# Substitutions in a minibinder against a bacterial SET domain-containing protein

The target was a bacterial SET domain-containing protein.

Target sequence: MIDIASMVNTQHKFKIRRSAPGMGLGLFAVAPIRKGEFVIEYTGELISNEEADKRRHTKYLFEVDDHTTIDGAARSNAARYMNHFCKPNVEAEIEAGQINFYALRNIEAGEELGYDYGKEYIDEFIKPHGCKCPKHARKQA

Starting minibinder: QEPPGPFFIRRVLKKLLKVKEKNPEFAELNARLLRGPSEEDLRRVREILEAEDEMLFEDYLQVMEFIRQHYGEELQ

In silico complex, binder last:
């Protein structure tokens, strides 16, 4: 019989350390992690999105879907320490109401973990009015 | 002292994108504010965003700072 936890949810160890200047704390791999491997779950209290709006001062909310959010404020949720990277090494997947991070490439021991959490949304937010037609995508030089 | 976490940014951006989609005035003001500060534009954006959600303007300011810090070249 194969150990299901060993196949699907292998736990890695992490360290929380000061990241680059201006980034605060970060999450660092203790041992190598292989491409495609489960890295860490973002854990916490499952709450409604209405309740999430009431918790404005809580920085560690992670929306699961249109109705539910995980409040990851507990220190046991080490995933809350992952910073934004423009070239990420992990990515989030929503699976059966869980927020699971997977390695995008091989990760060496001691490497900081980070994901591009906002690039798609940031790109859409930055562009004027959302129009991408060639005529309006860039001002004439 | 510490910047907002990546997860806070995702939550606020989803709200802001909904406002941008339905409110062309906000989209225009936001485009100008991404290029540079303006007290007049900020006052008007504050009115628009506070009408949507009481706290959204403060959240917007944090998102704008995060974007300037990480995406400054893309704003040019």

Binding was never measured; every structure and outcome described here came from computational prediction.

## Helices 1 and 2 and the target's aromatic residues

The first variant, R10I, underperformed the starting design in silico. Arg10, in binder helix 1, had lain against the target's Phe62, Tyr117 and Tyr121, whereas the isoleucine variant could not be placed reliably. Arginine can stretch along aromatic rings while keeping its charge exposed, and a short, branched, uncharged side chain probably could not fill that role. The starting design remained the incumbent, the best so far.

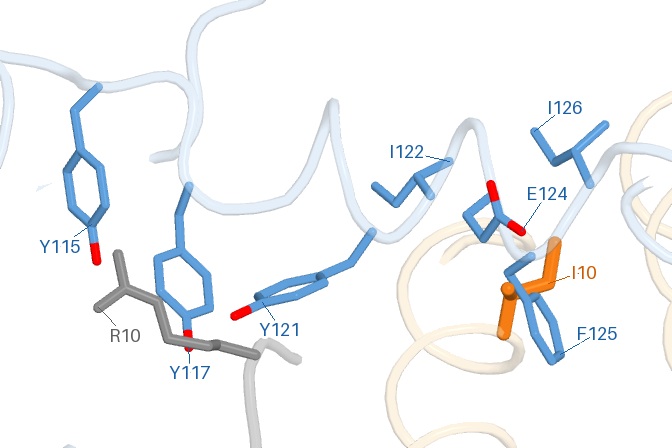
R10I overlaid on the earlier pose near target Tyr117 and Tyr121, with the old side chain gray, the new one orange and target residues blue. Here and below, any dashes link polar atoms that lie close in one sampled model; some don't hold up in repeat predictions, and the text doesn't count them.

With K14L, P24L and E58Y together, computed binding went down sharply. Lys14 in binder helix 1 had formed a salt bridge with target Glu63 and rested on Tyr121. The binder's Pro24 (helix 2) had no lasting contact, and its Glu58 (helix 4) only grazed target Arg56. No dependable pose emerged. Leucine cannot form a salt bridge, which makes K14L a plausible cause, though it was not tested alone.

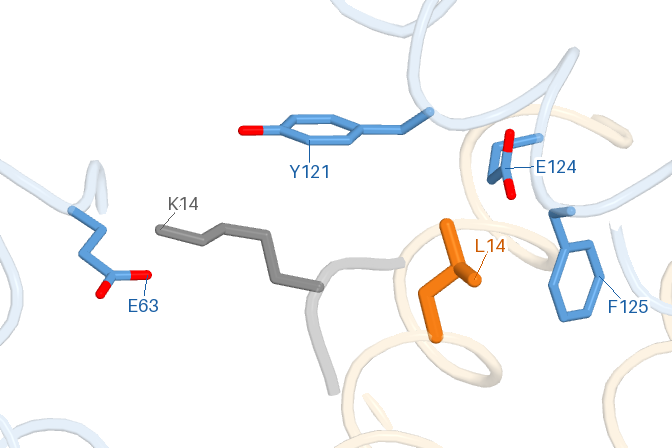
K14L overlaid on the earlier pose, near target Glu63 and Tyr121.

R10K improved predicted binding and became the incumbent. The binder shifted, and its Lys10 touched only Tyr121 of the target's aromatic cluster. Binder Phe7 left target Tyr42 and Phe62 and reached Ala52, binder Tyr71 met target Cys86, and binder Lys15 lost its salt bridge to target Asp53. Taken with R10I, this suggests that the position needed a long, positively charged side chain, with lysine perhaps allowing a better overall seating.

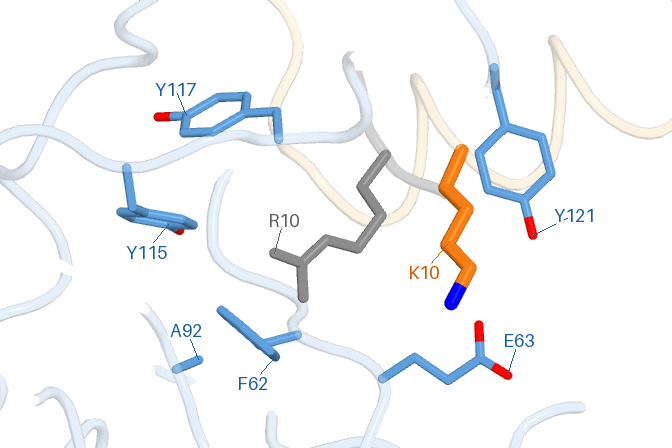
R10K with target Phe62, Glu63, Tyr117 and Tyr121.

The variant combining K20R, F26V and L75A was predicted to bind much more weakly. Lys20 in binder helix 1 had hydrogen-bonded to the backbone of target Glu124 and Phe125. The binder's Phe26 (helix 2) had covered target Phe125, and its Leu75 (helix 4) had touched Ile126. The new complex was too uncertain to interpret. Shrinking these hydrophobic side chains may have loosened the fit, although arginine's different hydrogen-bonding geometry could also have contributed.

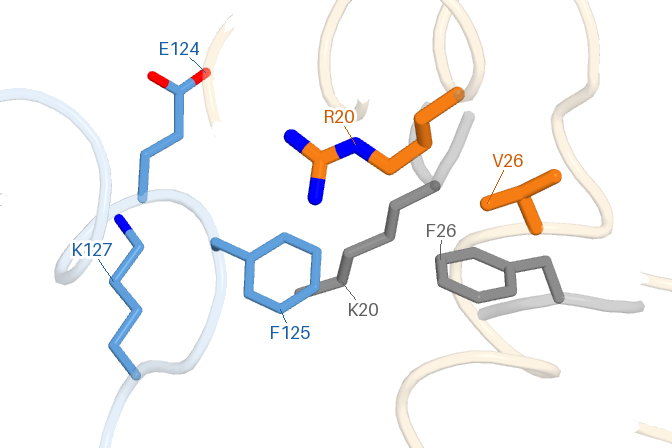
K20R and F26V near target Glu124, Phe125 and Lys127.

Predicted binding was greatly reduced by L13V, F26N and N30D. Leu13 in binder helix 1 had nestled among target Tyr121, Ile122 and Phe125, and the binder's Phe26 and Asn30, in helix 2, had also bordered Phe125. The variant found no convincing position on the target. Together the substitutions removed hydrophobic bulk and put a charge beside a nonpolar ring, a likely mismatch whose parts could not be separated.

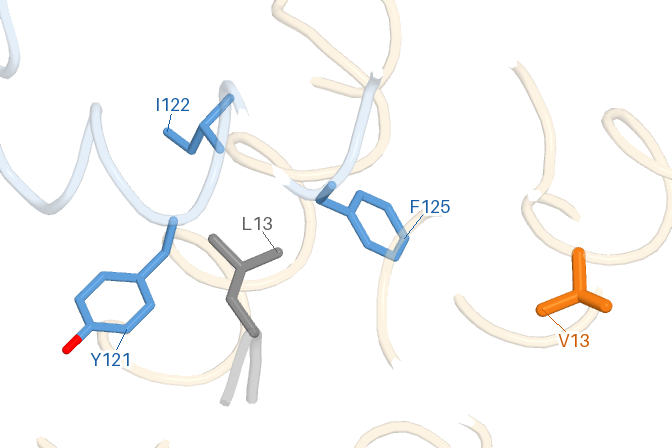
L13V overlaid on the earlier pose, with target Tyr121, Ile122 and Phe125.

## The N-terminal loop and the faces of helices 1 and 4

P3S left predicted binding essentially unchanged. Pro3, in the binder's N-terminal loop, had just brushed target Lys59, and serine held no stable contact, while binder Ile9 came to rest on target Ile122. This peripheral position appeared to contribute little, and the R10K design stayed the incumbent.

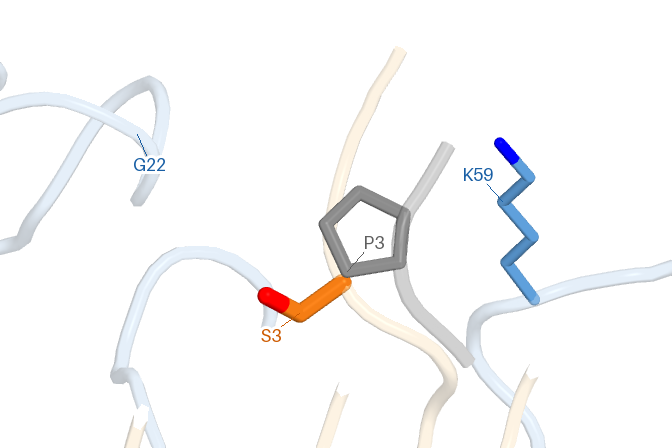
P3S near target Gly22 and Lys59.

Computed binding fell steeply with L17M, K20L and Q69N. In binder helix 1, Met17 kept leucine's contacts with target Glu124 and Phe125 but lost Tyr121. Leu20 lay against target Phe125 and His129, but its side chain could not reproduce lysine's hydrogen bonds to the target backbone. In binder helix 4, the shorter Asn69 lacked glutamine's hydrogen bond to the backbone of target Gly22. The binder's Phe26 and Tyr60 also left Phe125. New packing elsewhere apparently did not offset these combined losses.

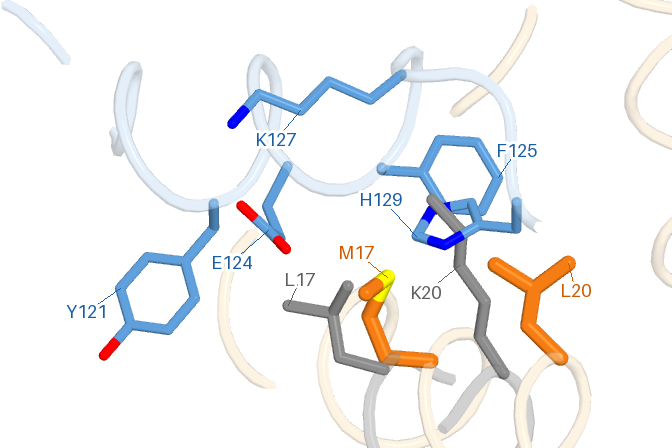
L17M and K20L with target Tyr121, Glu124, Phe125 and His129.

F7L underperformed the incumbent in silico. Near the start of binder helix 1, Phe7 had spanned target Ala52, Asp53 and Leu61. Leucine touched Leu61 and Phe62 instead and made a backbone-to-backbone hydrogen bond with Leu61, while binder Glu2 gained hydrogen bonds with target Lys59 and Tyr60. Extra hydrogen bonds thus did not guarantee a gain, possibly because an aromatic ring was needed to reach across to the target helix carrying Ala52.

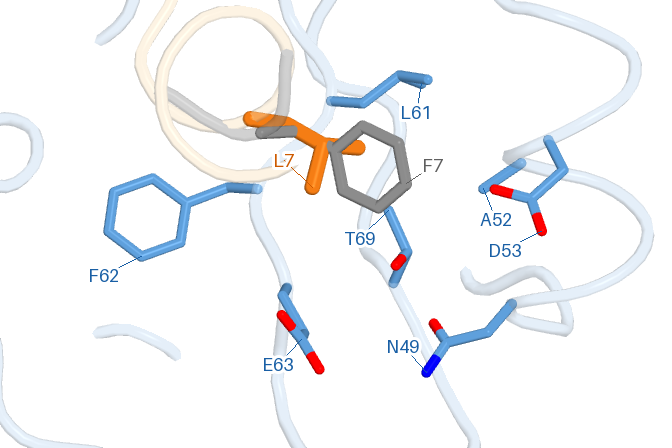
F7L with target Ala52, Asp53, Leu61 and Phe62.

F66I was predicted to bind far more weakly. Phe66 in binder helix 4 had sat against target His84, Tyr117 and Ile122, and without it the pose became uncertain. Isoleucine is also hydrophobic, so the result suggests that the size and flat shape of the ring mattered beside the target's histidine and tyrosine.

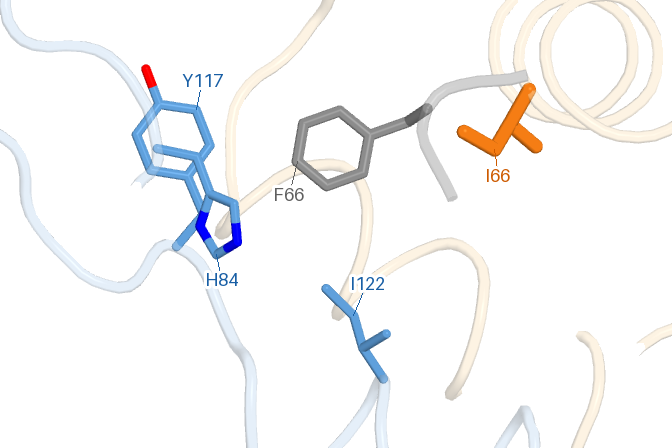
F66I overlaid on the earlier pose, with target His84, Tyr117 and Ile122.

P4K also caused a large drop in computed binding. Pro4, in the binder's N-terminal loop, had made only glancing contact with target Tyr117, and the lysine variant yielded no trustworthy complex. So little contact does not explain the loss. Proline's rigidity may have helped to shape the approach to helix 1.

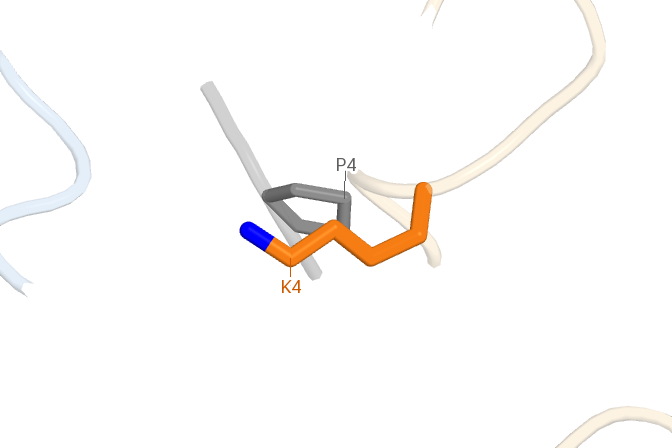
P4K overlaid on the earlier pose, with no target residue close enough to draw.

The combination of E2L, L16I and Y60H underperformed by a wide margin in silico. Glu2 in the binder's loop had scarcely reached target Lys59, but binder Leu16 (helix 1) and Tyr60 (helix 4) had both pressed on target Phe125. The variant's placement was unresolved. A differently branched residue and a smaller, more polar ring may have spoiled the pocket around Phe125, though no single substitution could be blamed.

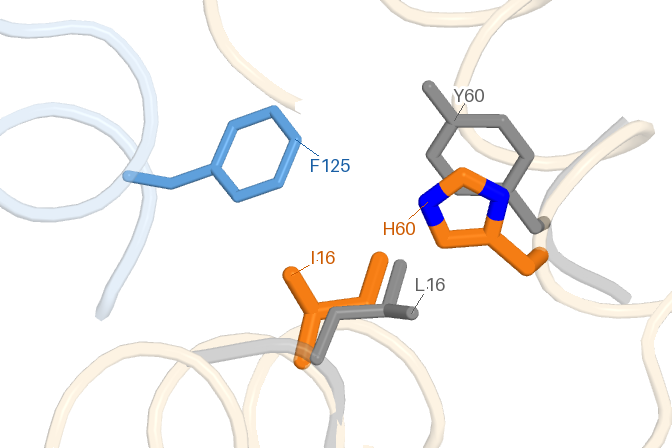
L16I and Y60H beside target Phe125.

With P3S, L17I and Q62R, computed binding went up, and the variant became the incumbent. Ser3 in the binder's loop skimmed target Lys59, and Ile17 in helix 1 preserved leucine's packing on target Tyr121, Glu124 and Phe125. Arg62 in binder helix 4 lightly touched target His57, where glutamine had had no regular partner. Binder Phe7 gained a backbone hydrogen bond with target Leu61 and binder Ile9 met target Ile122, although binder Glu21 approached the like-charged target Glu124. P3S alone had been neutral, which points toward the other substitutions or their combination.

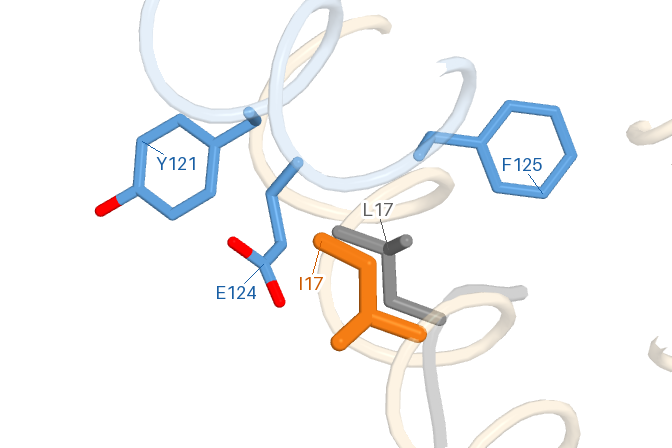
L17I with target Tyr121, Glu124 and Phe125.

## Helix 4 and the N-terminal half of helix 1

Y71E strongly reduced predicted binding. Tyr71 in binder helix 4 had hydrogen-bonded to target His84 and fitted against His84, Cys86, Lys119 and Ile122. No reliable pose was found with glutamate. The substitution removed a broad ring and introduced a negative charge near target Asp116, and either could have been costly.

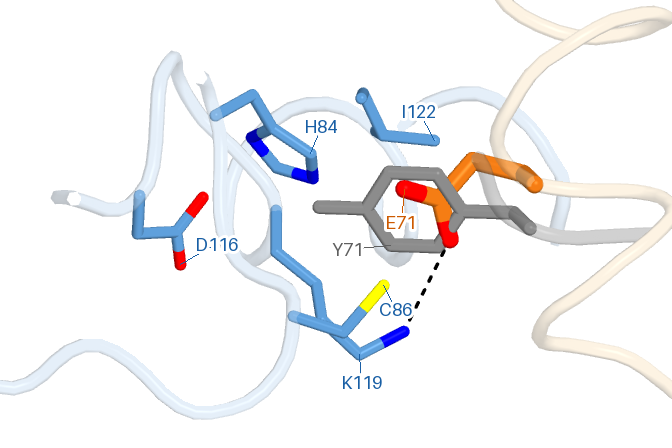
Y71E with target His84, Cys86, Asp116, Lys119 and Ile122.

The P6Y variant was predicted to bind much more weakly. At the start of binder helix 1, tyrosine kept proline's contacts with target Phe62 and Tyr117 and added Tyr115. The binder's Lys14 paired with target Glu63 and its Lys20 and Ala27 reached target His129, while its Ile9 left Ile122. These contacts do not account for the size of the loss. Proline suits the first turn of a helix, and a bulky replacement may have disturbed that geometry.

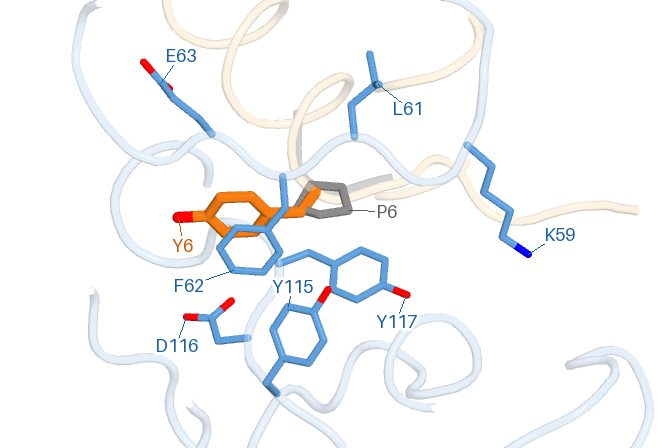
P6Y with target Phe62, Tyr115 and Tyr117.

F7Y, F8L and E74K together outperformed the incumbent in silico and replaced it. In binder helix 1, Tyr7 retained the contacts with target Ala52 and Leu61, extended to Glu63 and Thr69, and added hydrogen bonds to Asp53 and the backbone of Asn49. Binder Leu8 had no persistent contact, where phenylalanine had grazed target Arg56. In binder helix 4, Glu74 had sat near the like-charged target Asp123, whereas Lys74 formed a salt bridge with it and lay along Ile122 and Ile126. Binder Lys14 also paired with target Glu63. Both the added hydroxyl and the reversed charge suited these acidic surroundings, but their shares of the gain were not isolated.

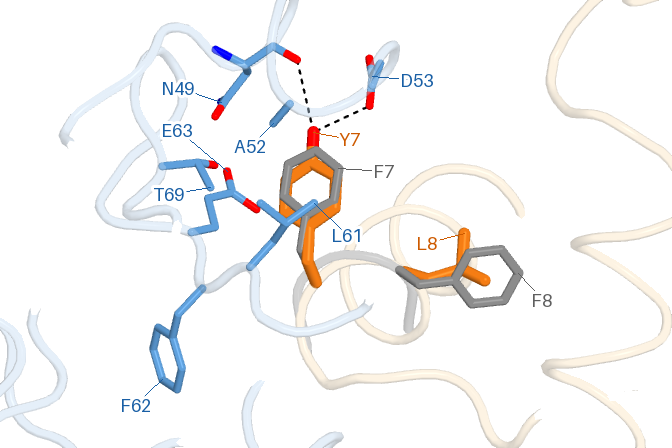
F7Y and F8L near target Asn49, Ala52, Asp53 and Leu61.

V12A improved predicted binding further and was carried into the new incumbent. Neither valine nor alanine at this position in binder helix 1 held a contact with the target, but binder Lys10 gained a salt bridge to target Glu120. The benefit was presumably indirect. Alanine favors helices more than valine does and may have steadied the segment that presents Lys10.

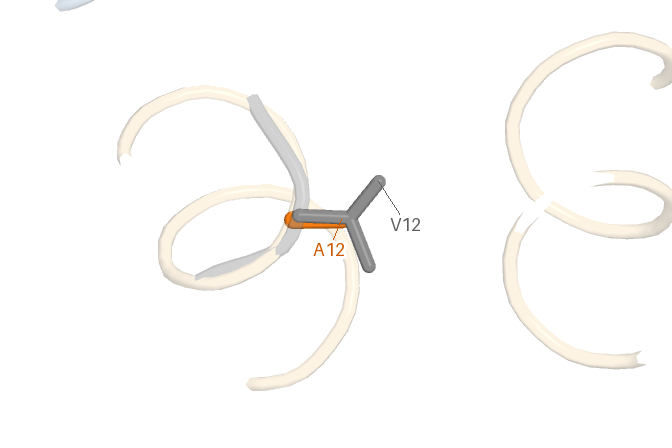
V12A, with no target residue close enough to draw.

Computed binding dropped substantially with Q1R, R11G and K74E. The binder's first residue stayed clear of the target in either form. Gly11 in binder helix 1 lost arginine's salt bridge to target Asp53, and Glu74 in helix 4 lost lysine's salt bridge to Asp123 and its packing on Ile122 and Ile126. Binder Tyr7 also left target Thr69, and binder Lys10 no longer lay against Glu63. The missing charge pairs offer a likely explanation, perhaps compounded by glycine's tendency to loosen a helix.

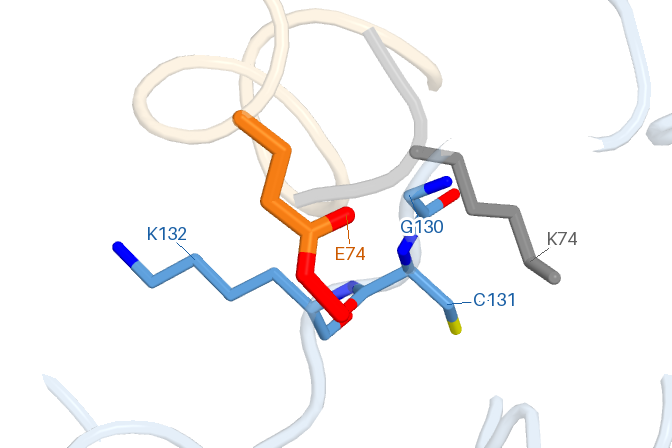
K74E with the old binder overlaid on the new pose, showing target Gly130, Cys131 and Lys132.

Y71F underperformed in silico. Phe71 in binder helix 4 kept tyrosine's packing on target His84 and Ile122 and touched Cys86, but lost the hydrogen bonds to Asp116 and the backbone of Gly118. Binder Lys74 also left target Ile122. Since only a hydroxyl was removed, that group probably helped to anchor the ring, and the larger loss with Y71E suggests that the ring mattered too.

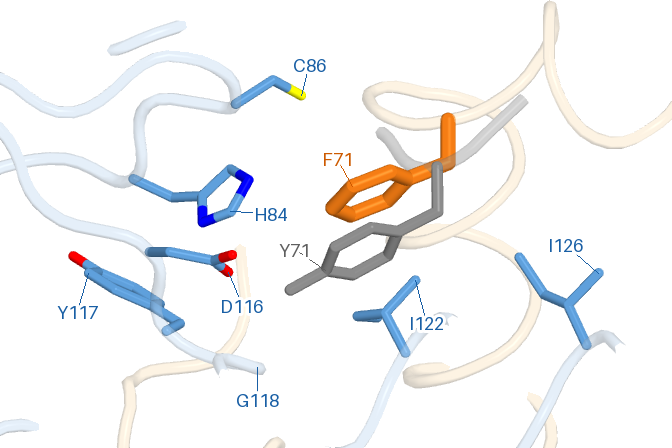
Y71F with target His84, Asp116, Gly118 and Ile122.

F66Q greatly reduced predicted binding. Phe66 in binder helix 4 had rested on target His84 and Tyr117, and the glutamine variant had no well-defined pose. Neither this polar side chain nor the hydrophobic isoleucine could stand in for phenylalanine, supporting the inference that the site called for an aromatic ring.

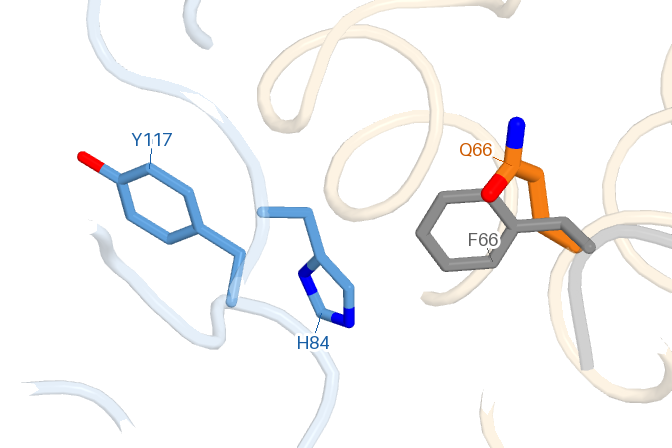
F66Q with target His84 and Tyr117.

## What the target wants from a binder

The best design carried P3S, F7Y, F8L, R10K, V12A, L17I, Q62R and E74K. It was predicted to bind far more tightly than the starting design, with a confidently modelled interface.

Final sequence: QESPGPYLIKRALKKLIKVKEKNPEFAELNARLLRGPSEEDLRRVREILEAEDEMLFEDYLRVMEFIRQHYGEKLQ

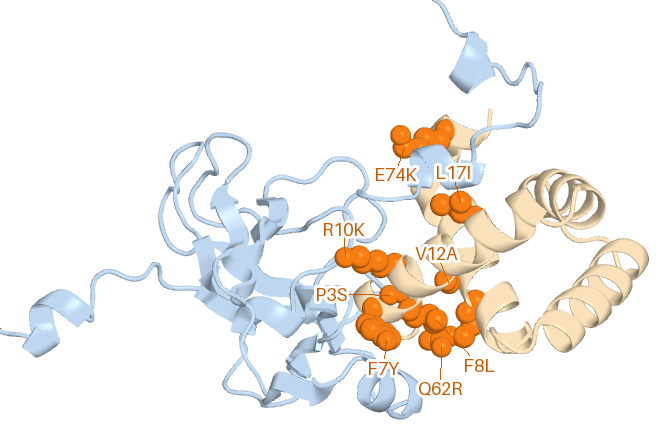
The final complex, with the target pale blue, the binder pale orange and side chains that differ from the start as orange spheres.

The predictions favored a hydrophobic cradle for the target's Tyr121, Ile122, Phe125 and Ile126, built from binder Leu13, Leu16, Ile17, Leu34, Met64, Ile67 and Leu75. Variants that trimmed or added polarity to the lining around Phe125 fared poorly, though always with several substitutions at once.

Aromatic binder residues were favored on either side: phenylalanine at 66 against target His84 and Tyr117, tyrosine at 71 with its hydroxyl toward Asp116 and Gly118, and a ring at 7 across Ala52 and Leu61. In the best design that ring was a tyrosine hydrogen-bonded to Asp53.

The preferred designs also met the target's acidic residues with long, positive side chains. Binder Lys10 paired with Glu63 and Glu120, Arg11 with Asp53, Lys14 with Glu63 and Lys74 with Asp123, while Lys20 hydrogen-bonded to the target backbone near Phe125. Only position 10 among these was tested alone, and there lysine was preferred to arginine and isoleucine.

Finally, the predictions favored keeping the binder's Pro4 and Pro6 and placing alanine at 12, probably for the shape they gave to helix 1 and its approach. They argued against removing the aromatic rings, the hydroxyl of Tyr71 or the positive charges facing the target's acids, and against judging a substitution only by the contacts it adds.